# Substitutions in a minibinder against a DUF86 domain-containing protein

The target is a DUF86 domain-containing protein.

Target sequence: MLVEKHEQIIQEVLDEIDSALKDSKGLVAHQRRLAFTLSLGAENLLELYFHKQNIMKGGAKLDHRWFKRKKESIFNQLSNQITTPITSVKDLDKFVLLICKIEDNRDELAYGSPTTDIILQKKINLFFELKKVLKC

Starting binder: NREADDDALYHALAERIIENYSEEFAEMFFGLRRLRVAARASGRPPPREFRRRLRSLRRYARSLN

Folding the sequences together gives this model.
């Protein structure tokens, strides 16, 4: 996948966050959209990071569902997608932790009952923290 | 119109979250946003505190540039 496509998808996520922050009905009015788009954005940020490091295998793709698993399983899946040892990726444990927090309760937020403004605000903050630490 | 000016400023501050995220700015902005949402839910214009915080946040944002 091209770097430009990852950047386009991340911009679409930013546009959705912007729309949600501006909606006077509150973040809960955007709950399903935020659940899907923040998860998509986190996946694309890590993929973009691996591409910029020139370590992504040809045809490799990340799956947001991996981040519902235990840390060892996540690292095992990630190791299959990159051309270097997983231990060579500085701060990867921090990136994985942030993505896991973004993914936490994603299906409940997307398909379940309304949550709170504070929970959605936390998800947005986690997304921006991830974006900041990846320098993407 | 005063209300339209406040709304334009609110939108500009929201865009700053997107463009120049910081935890401190975001925390202040989210407090402001919650006042705006509460006013909308009540069908009333935002309280005086909203406008005061809106201007204060703009001043804070300018001090960072």
């Amino acid at each position: 996948m091209l770097v430009e496509k990852h950047e386009q998808i991340i911009q679409e996520v930013l546009d959705e966050i912007d729309s949600a922050l501006k909606d006077s009905k509150g973040l809960v009015a955007h709950q399903r959209r935020l659940a899907f788009t923040l998860s998509l954005g986190a996946e694309n940020l890590l993929e973009l990071y691996f591409h910029k490091q020139n370590i992504m295998k040809g045809g490799a793709k990340l799956d947001h569902r991996w981040f519902k698993r235990k840390k060892e399983s996540i690292f095992n899946q990630l190791s299959n997608q990159i051309t270097t040892p997983i231990t060579s990726v500085k701060d990867l444990d921090k990136f994985v932790l942030l993505i896991c927090k973004i993914e936490d309760n994603r299906d409940e937020l997307a398909y379940g009952s309304p949550t709170t403004d504070i929970i959605l605000q936390k998800k947005i903050n986690l997304f921006f923290e991830l974006k900041k630490v990846l320098k993407c | 119109n005063r209300e339209a000016d406040d709304d334009a400023l609110y939108h500009a501050l929201a865009e700053r979250i997107i463009e120049n995220y910081s935890e401190e700015f975001a925390e202040m902005f989210f407090g402001l946003r919650r006042l705006r949402v509460a006013a909308r839910a009540s069908g009333r214009p935002p309280p005086r505190e909203f406008r005061r915080r809106l201007r204060s946040l703009r001043r804070y944002a300018r001090s960072l540039n």

All structures and binding outcomes here are computed, not measured.

## Trial 1

E15K+Y21Q+R33E+R40A replaces binder residues that form salt bridges with target Lys22 (Glu15) and Asp117 (Arg33) and hydrogen bonds with target Asn125 (Tyr21) and Ser24 (Arg40). Predicted binding is far weaker than for the starting design, which remains the current lead. No reliable complex emerges; repulsion between the new Glu33 and target Asp117 may contribute.

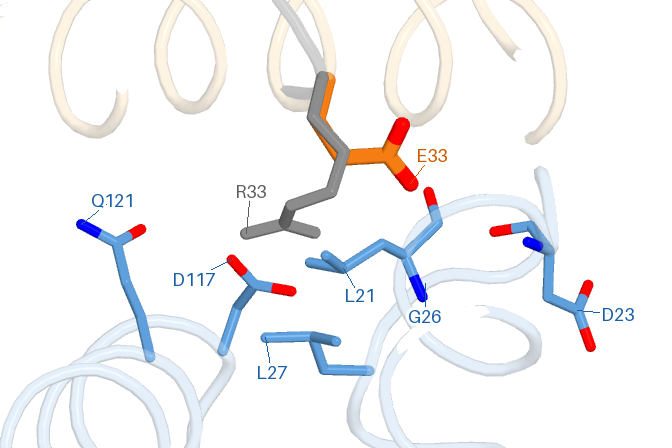
R33E overlaid on the earlier pose near target Asp117 and Gln121, with the old side chain gray, the new orange and target residues blue. Only one of the repeated predictions is pictured each time, with dashes for its possible hydrogen bonds; only those that persist from model to model count as bonds in the text.

## Trial 2

In R16A+N20I+F30Y+R33Q, binder Phe30 and Arg33 both touch target Leu21 and Gln121, while the others lack steady contacts. Predicted affinity is much lower. The binder's placement is uncertain, and no single substitution can be blamed.

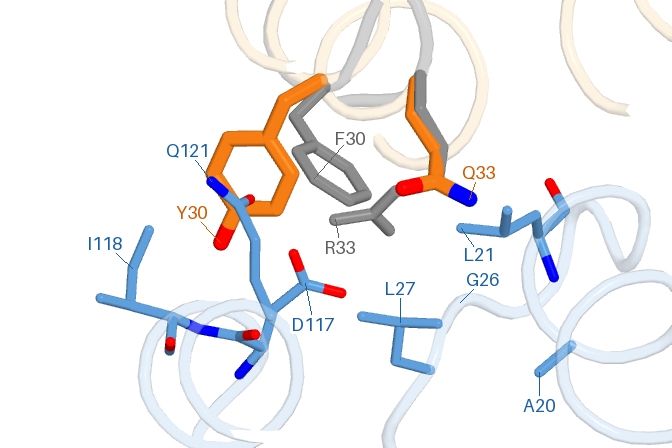
F30Y and R33Q overlaid on the earlier pose near target Leu21 and Gln121.

## Trial 3

F29Y+F30Y+R33K+V37L alters that same contacting pair, plus binder Phe29 and Val37, which rest on target Leu21 and Gly26. Predicted binding is far weaker, with no dependable pose. The added hydroxyls may be poorly suited to nonpolar packing.

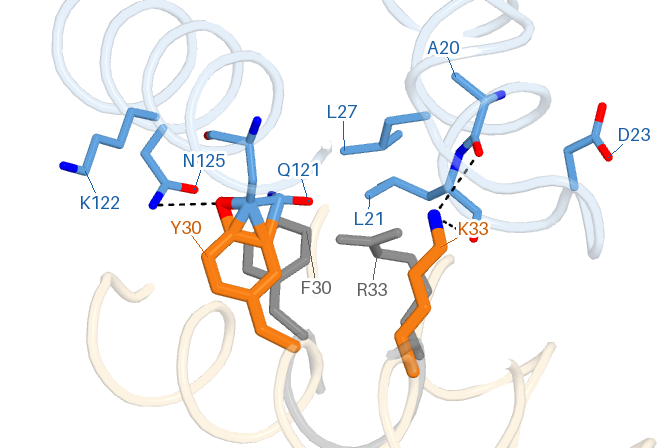
R33K and F30Y near target Leu21, Leu27 and Gln121.

## Trial 4

Y10E+I18L+R33E changes binder Arg33 along with Tyr10, hydrogen-bonded to the backbone of target Leu21, and Ile18, seated against target Leu14, Ile17 and Asp18. The result is much lower predicted affinity. Without a trustworthy complex, the cause stays open.

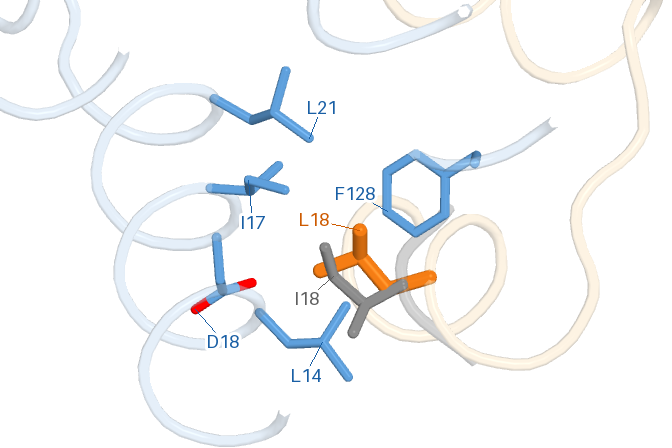
I18L overlaid on the earlier pose near target Leu14, Ile17 and Asp18.

## Trial 5

H11S+R33Q+R48E replaces binder His11, which touches target Lys22; Arg33, which reaches target Leu21, Leu27, Asp117 and Gln121; and Arg48, which has no steady partner. Predicted binding is far stronger, and this variant becomes the current lead.

Binder Gln33 gives up the salt bridge but hydrogen-bonds to the backbone of target Ala20 and Leu21, staying against Leu27. Binder Ser11 still touches target Lys22, and binder Ala14 gains target Leu21. A neutral amide plausibly suits this backbone beside nonpolar side chains. However, R33Q also appears in trial 2, so the accompanying substitutions matter.

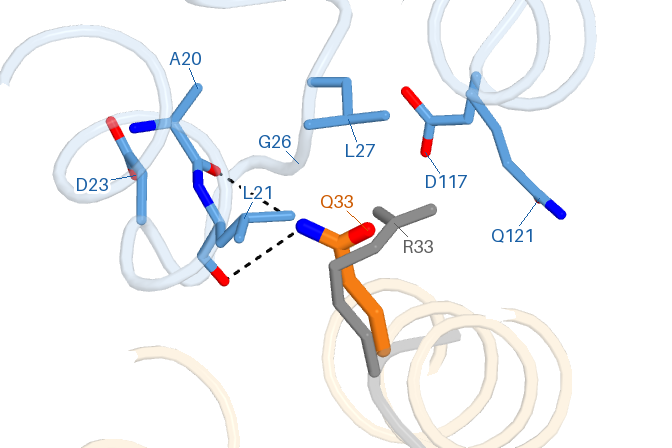
R33Q near target Ala20, Leu21, Leu27 and Asp117.

## Trial 6

Y21F+F30S+R34F+V37S changes contacts with target Asn125 and Phe128 (binder Tyr21), Leu21 (Phe30), Gln121 (Phe30 and Arg34), and Lys25 and Gly26 (Val37). Predicted affinity is far lower. Binder Ser37 hydrogen-bonds to target Asp117, but positions 21 and 34 lose their hydrogen bonds, and Ser30 cannot reach target Leu21. These losses probably outweigh the gain.

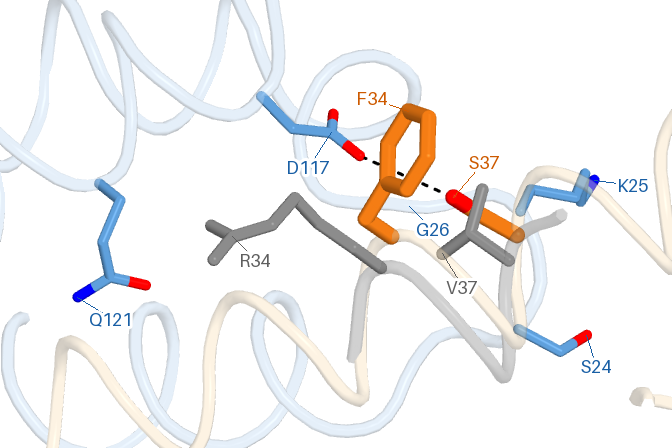
V37S and R34F near target Gly26, Asp117 and Gln121.

## Trial 7

E23D+F29I+R40K affects binder Glu23, without steady contacts; Phe29, against target Leu21; and Arg40, hydrogen-bonded to target Ser24. Much weaker predicted binding follows. Binder Ile29 and Lys40 only graze those partners, and Ala14 and Ile17 lose packing. Although binder Phe30 and Gln33 gain some, the shorter side chains seem to loosen the fit.

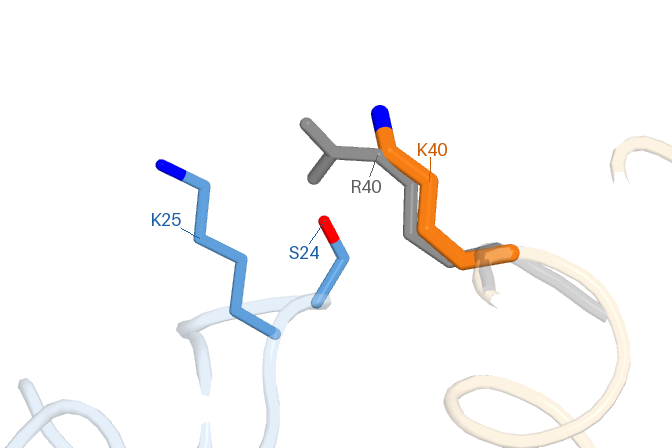
R40K beside target Ser24 and Lys25.

## Trial 8

Y10R+S11Q+E15T+F30L replaces binder Tyr10 and Phe30, both contacting target Leu21, and binder Ser11 and Glu15, both contacting target Lys22. Predicted affinity is sharply lower. The new Arg10 and Thr15 form hydrogen bonds, but binder Leu30 misses target Leu21, and binder Ile17 leaves target Leu21 and Phe128. Polar gains apparently do not repay the lost hydrophobic packing.

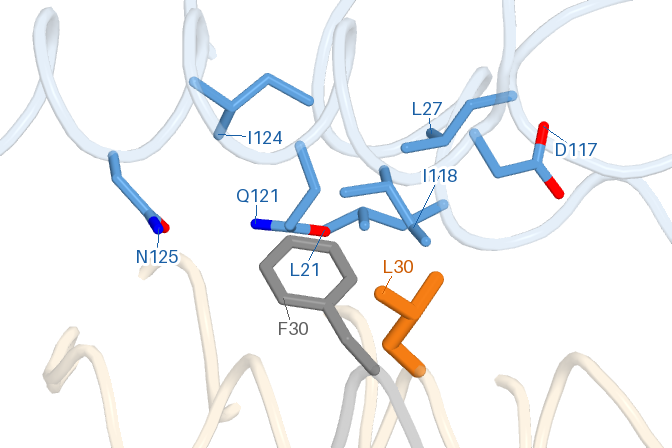
F30L near target Leu21 and Gln121.

## Trial 9

A14Q+I18L+Q33N+V37L alters binder Ala14, Ile18 and Gln33, along the target helix bearing Leu21, and binder Val37, on the following target loop. Predicted binding is much weaker, and the pose is unresolved. Glutamine may crowd position 14, while asparagine may be too short to reach the target backbone.

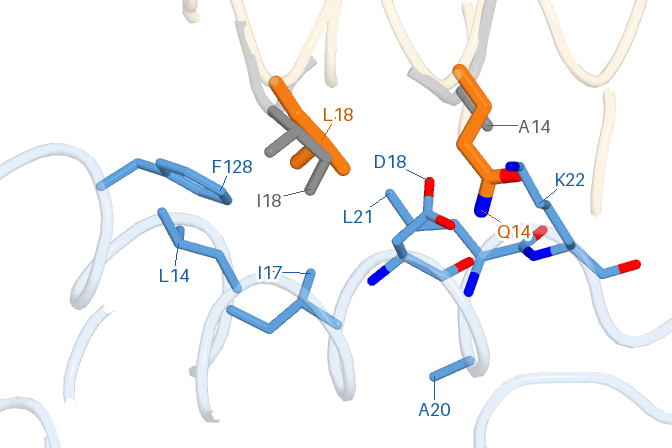
I18L and A14Q overlaid on the earlier pose near target Asp18, Leu21 and Lys22.

## Trial 10

In A12E+I17L+G31E+R40F, binder Ala12 and Gly31 lack steady contacts, and Ile17 lies against target Leu21 and Phe128. Binder Arg40 hydrogen-bonds to target Ser24 but sits near the like-charged Lys25. Predicted affinity is higher, making this the current lead.

Binder Phe40 lies against target Ser24 and Lys25, and binder Arg36 now hydrogen-bonds to that serine. Binder Leu17 only brushes target Leu21, which binder Ile18 now reaches. Trading repulsion for aromatic packing may help, though its effect is not isolated.

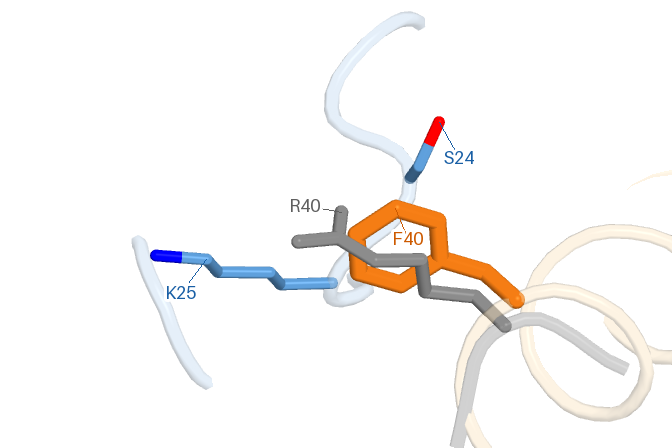
R40F beside target Ser24 and Lys25.

## Trial 11

Y10L+F30Y+R36A+V37I changes binder Tyr10 and Phe30, around target Leu21; binder Arg36, bonded to target Ser24 and the Lys22 backbone; and binder Val37, on the target loop. Predicted binding is far weaker, with no credible placement. Leucine and alanine cannot form side-chain hydrogen bonds, a possible cause.

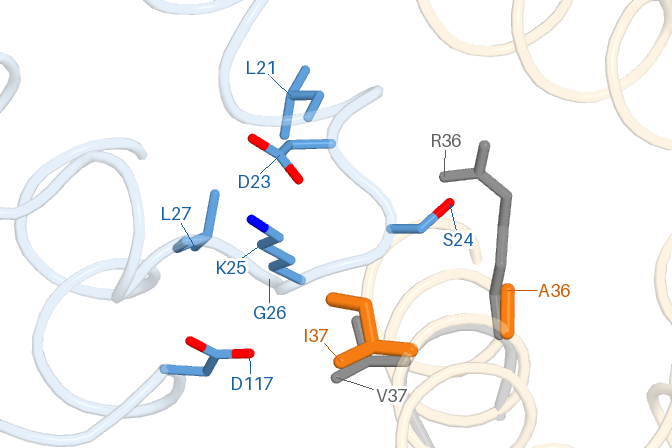
V37I and R36A overlaid on the earlier pose near target Ser24, Lys25 and Gly26.

## Trial 12

S11W+F29W+V37N replaces binder residues touching target Lys22, Leu21 and the Lys25–Gly26 pair, respectively. The variant has much lower predicted affinity. Its pose is uncertain, but the tryptophans may be too bulky.

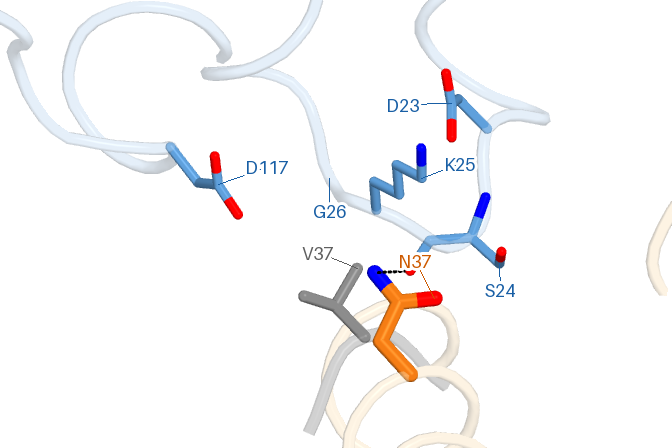
V37N near target Lys25, Gly26 and Asp117.

## Trial 13

E15L+E23Q+R36Q+F40Y changes binder Glu15, paired with target Lys22; Glu23, near target Glu129; and Arg36 and Phe40, both at target Ser24. Predicted binding is far weaker. No dependable complex results, though losing the salt bridge and arginine's reach could matter.

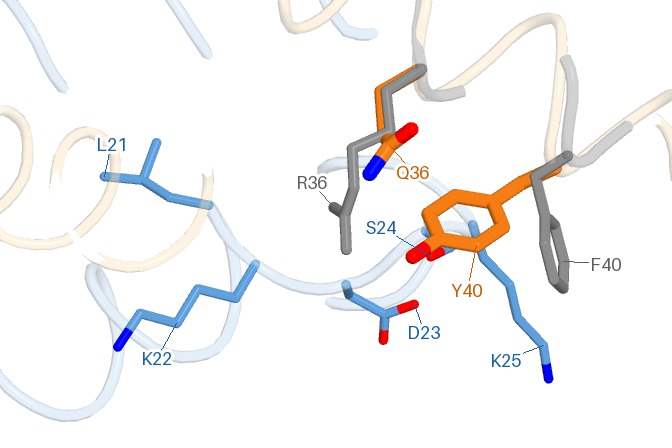
F40Y and R36Q overlaid on the earlier pose near target Lys22, Ser24 and Lys25.

## Trial 14

A14S+E15V+Q33M+R36Y alters binder Ala14 and Glu15, against target Lys22, and binder Gln33 and Arg36, both bonded to target backbone. Predicted affinity is much lower, and the binder cannot be placed reliably. Methionine's inability to replace glutamine's hydrogen bond may contribute.

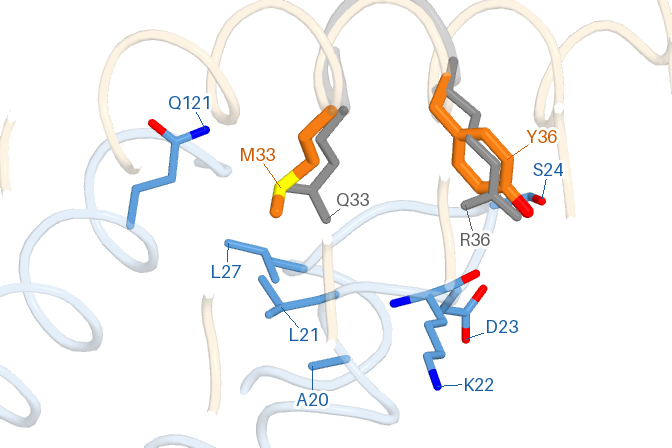
Q33M and R36Y overlaid on the earlier pose near target Leu21, Lys22 and Ser24.

## Trial 15

E15R+R16A+F40R replaces binder Glu15, paired with target Lys22 but near target Asp18, along with binder Arg16, which lacks steady contacts, and Phe40 on the target loop. Predicted binding is about the same, so the current lead stays. Binder Arg15 forms salt bridges with target Asp15 and Asp18, while binder Arg40 again bonds to target Ser24 close to Lys25. The new attraction and restored repulsion may offset each other.

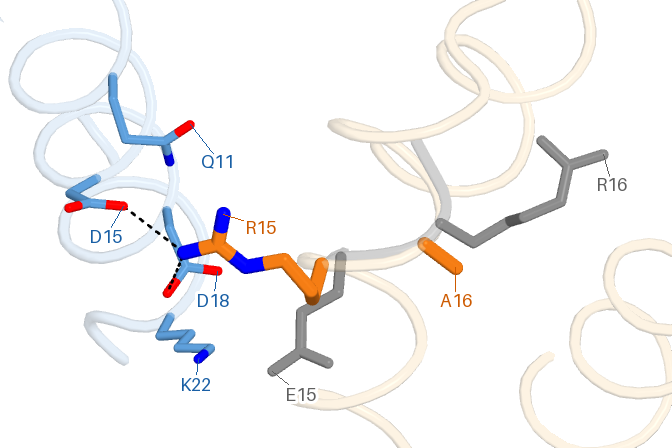
E15R and R16A with target Asp15, Asp18 and Lys22.

## Trial 16

E3D+L17M+Y21F+E24D changes two binder glutamates without steady contacts, plus Leu17, grazing target Leu21, and Tyr21, against target Asn125 and Phe128. Predicted affinity is essentially unchanged, and the current lead is kept. Binder Met17 settles against target Leu21, while binder Phe21 retains the ring's packing without its hydrogen bond. The hydroxyl appears dispensable in this combination.

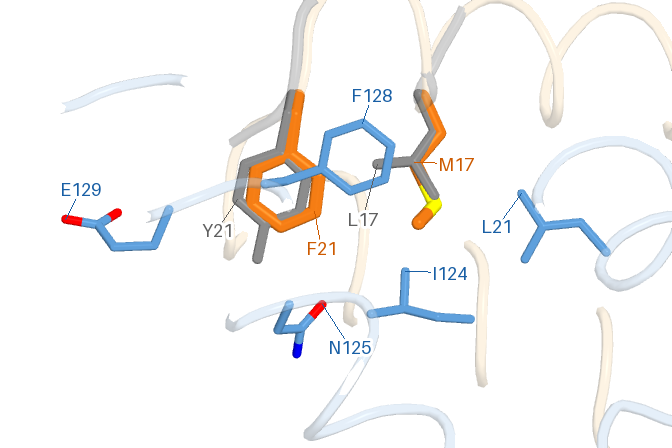
Y21F and L17M near target Leu21, Asn125 and Phe128.

## What the predictions favor

The best design comes from trial 10. It carries H11S+A12E+I17L+G31E+R33Q+R40F+R48E, with a confidently modelled interface and far stronger predicted binding than the start.

Final binder: NREADDDALYSELAERLIENYSEEFAEMFFELQRLRVAAFASGRPPPEEFRRRLRSLRRYARSLN

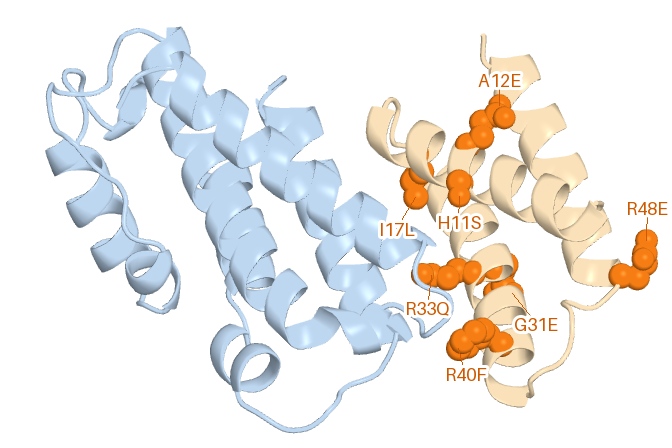
The final complex, with the target pale blue, the binder pale orange and side chains differing from the start as orange spheres.

Because substitutions always come in groups, preferences at single positions are inferences. The predictions favor nonpolar packing around target Leu21, supplied by the binder's small Ala14, branched Ile18 and aromatic Phe29 and Phe30. They also favor hydrogen bonds from binder Tyr10, Gln33 and Arg36 to the backbone of target Leu21 and Lys22. Binder Val37 and Phe40 cover the target's Ser24–Gly26 loop, and an aromatic ring at binder position 21 meets target Asn125 and Phe128. Binder position 15 can form salt bridges with either glutamate or arginine.

The changes to avoid are those seen only alongside much weaker predicted binding: replacing binder Tyr10, Ala14, Ile18, Phe29, Phe30, Arg36 or Val37, even with a similar residue, or placing glutamate, lysine, asparagine or methionine at position 33.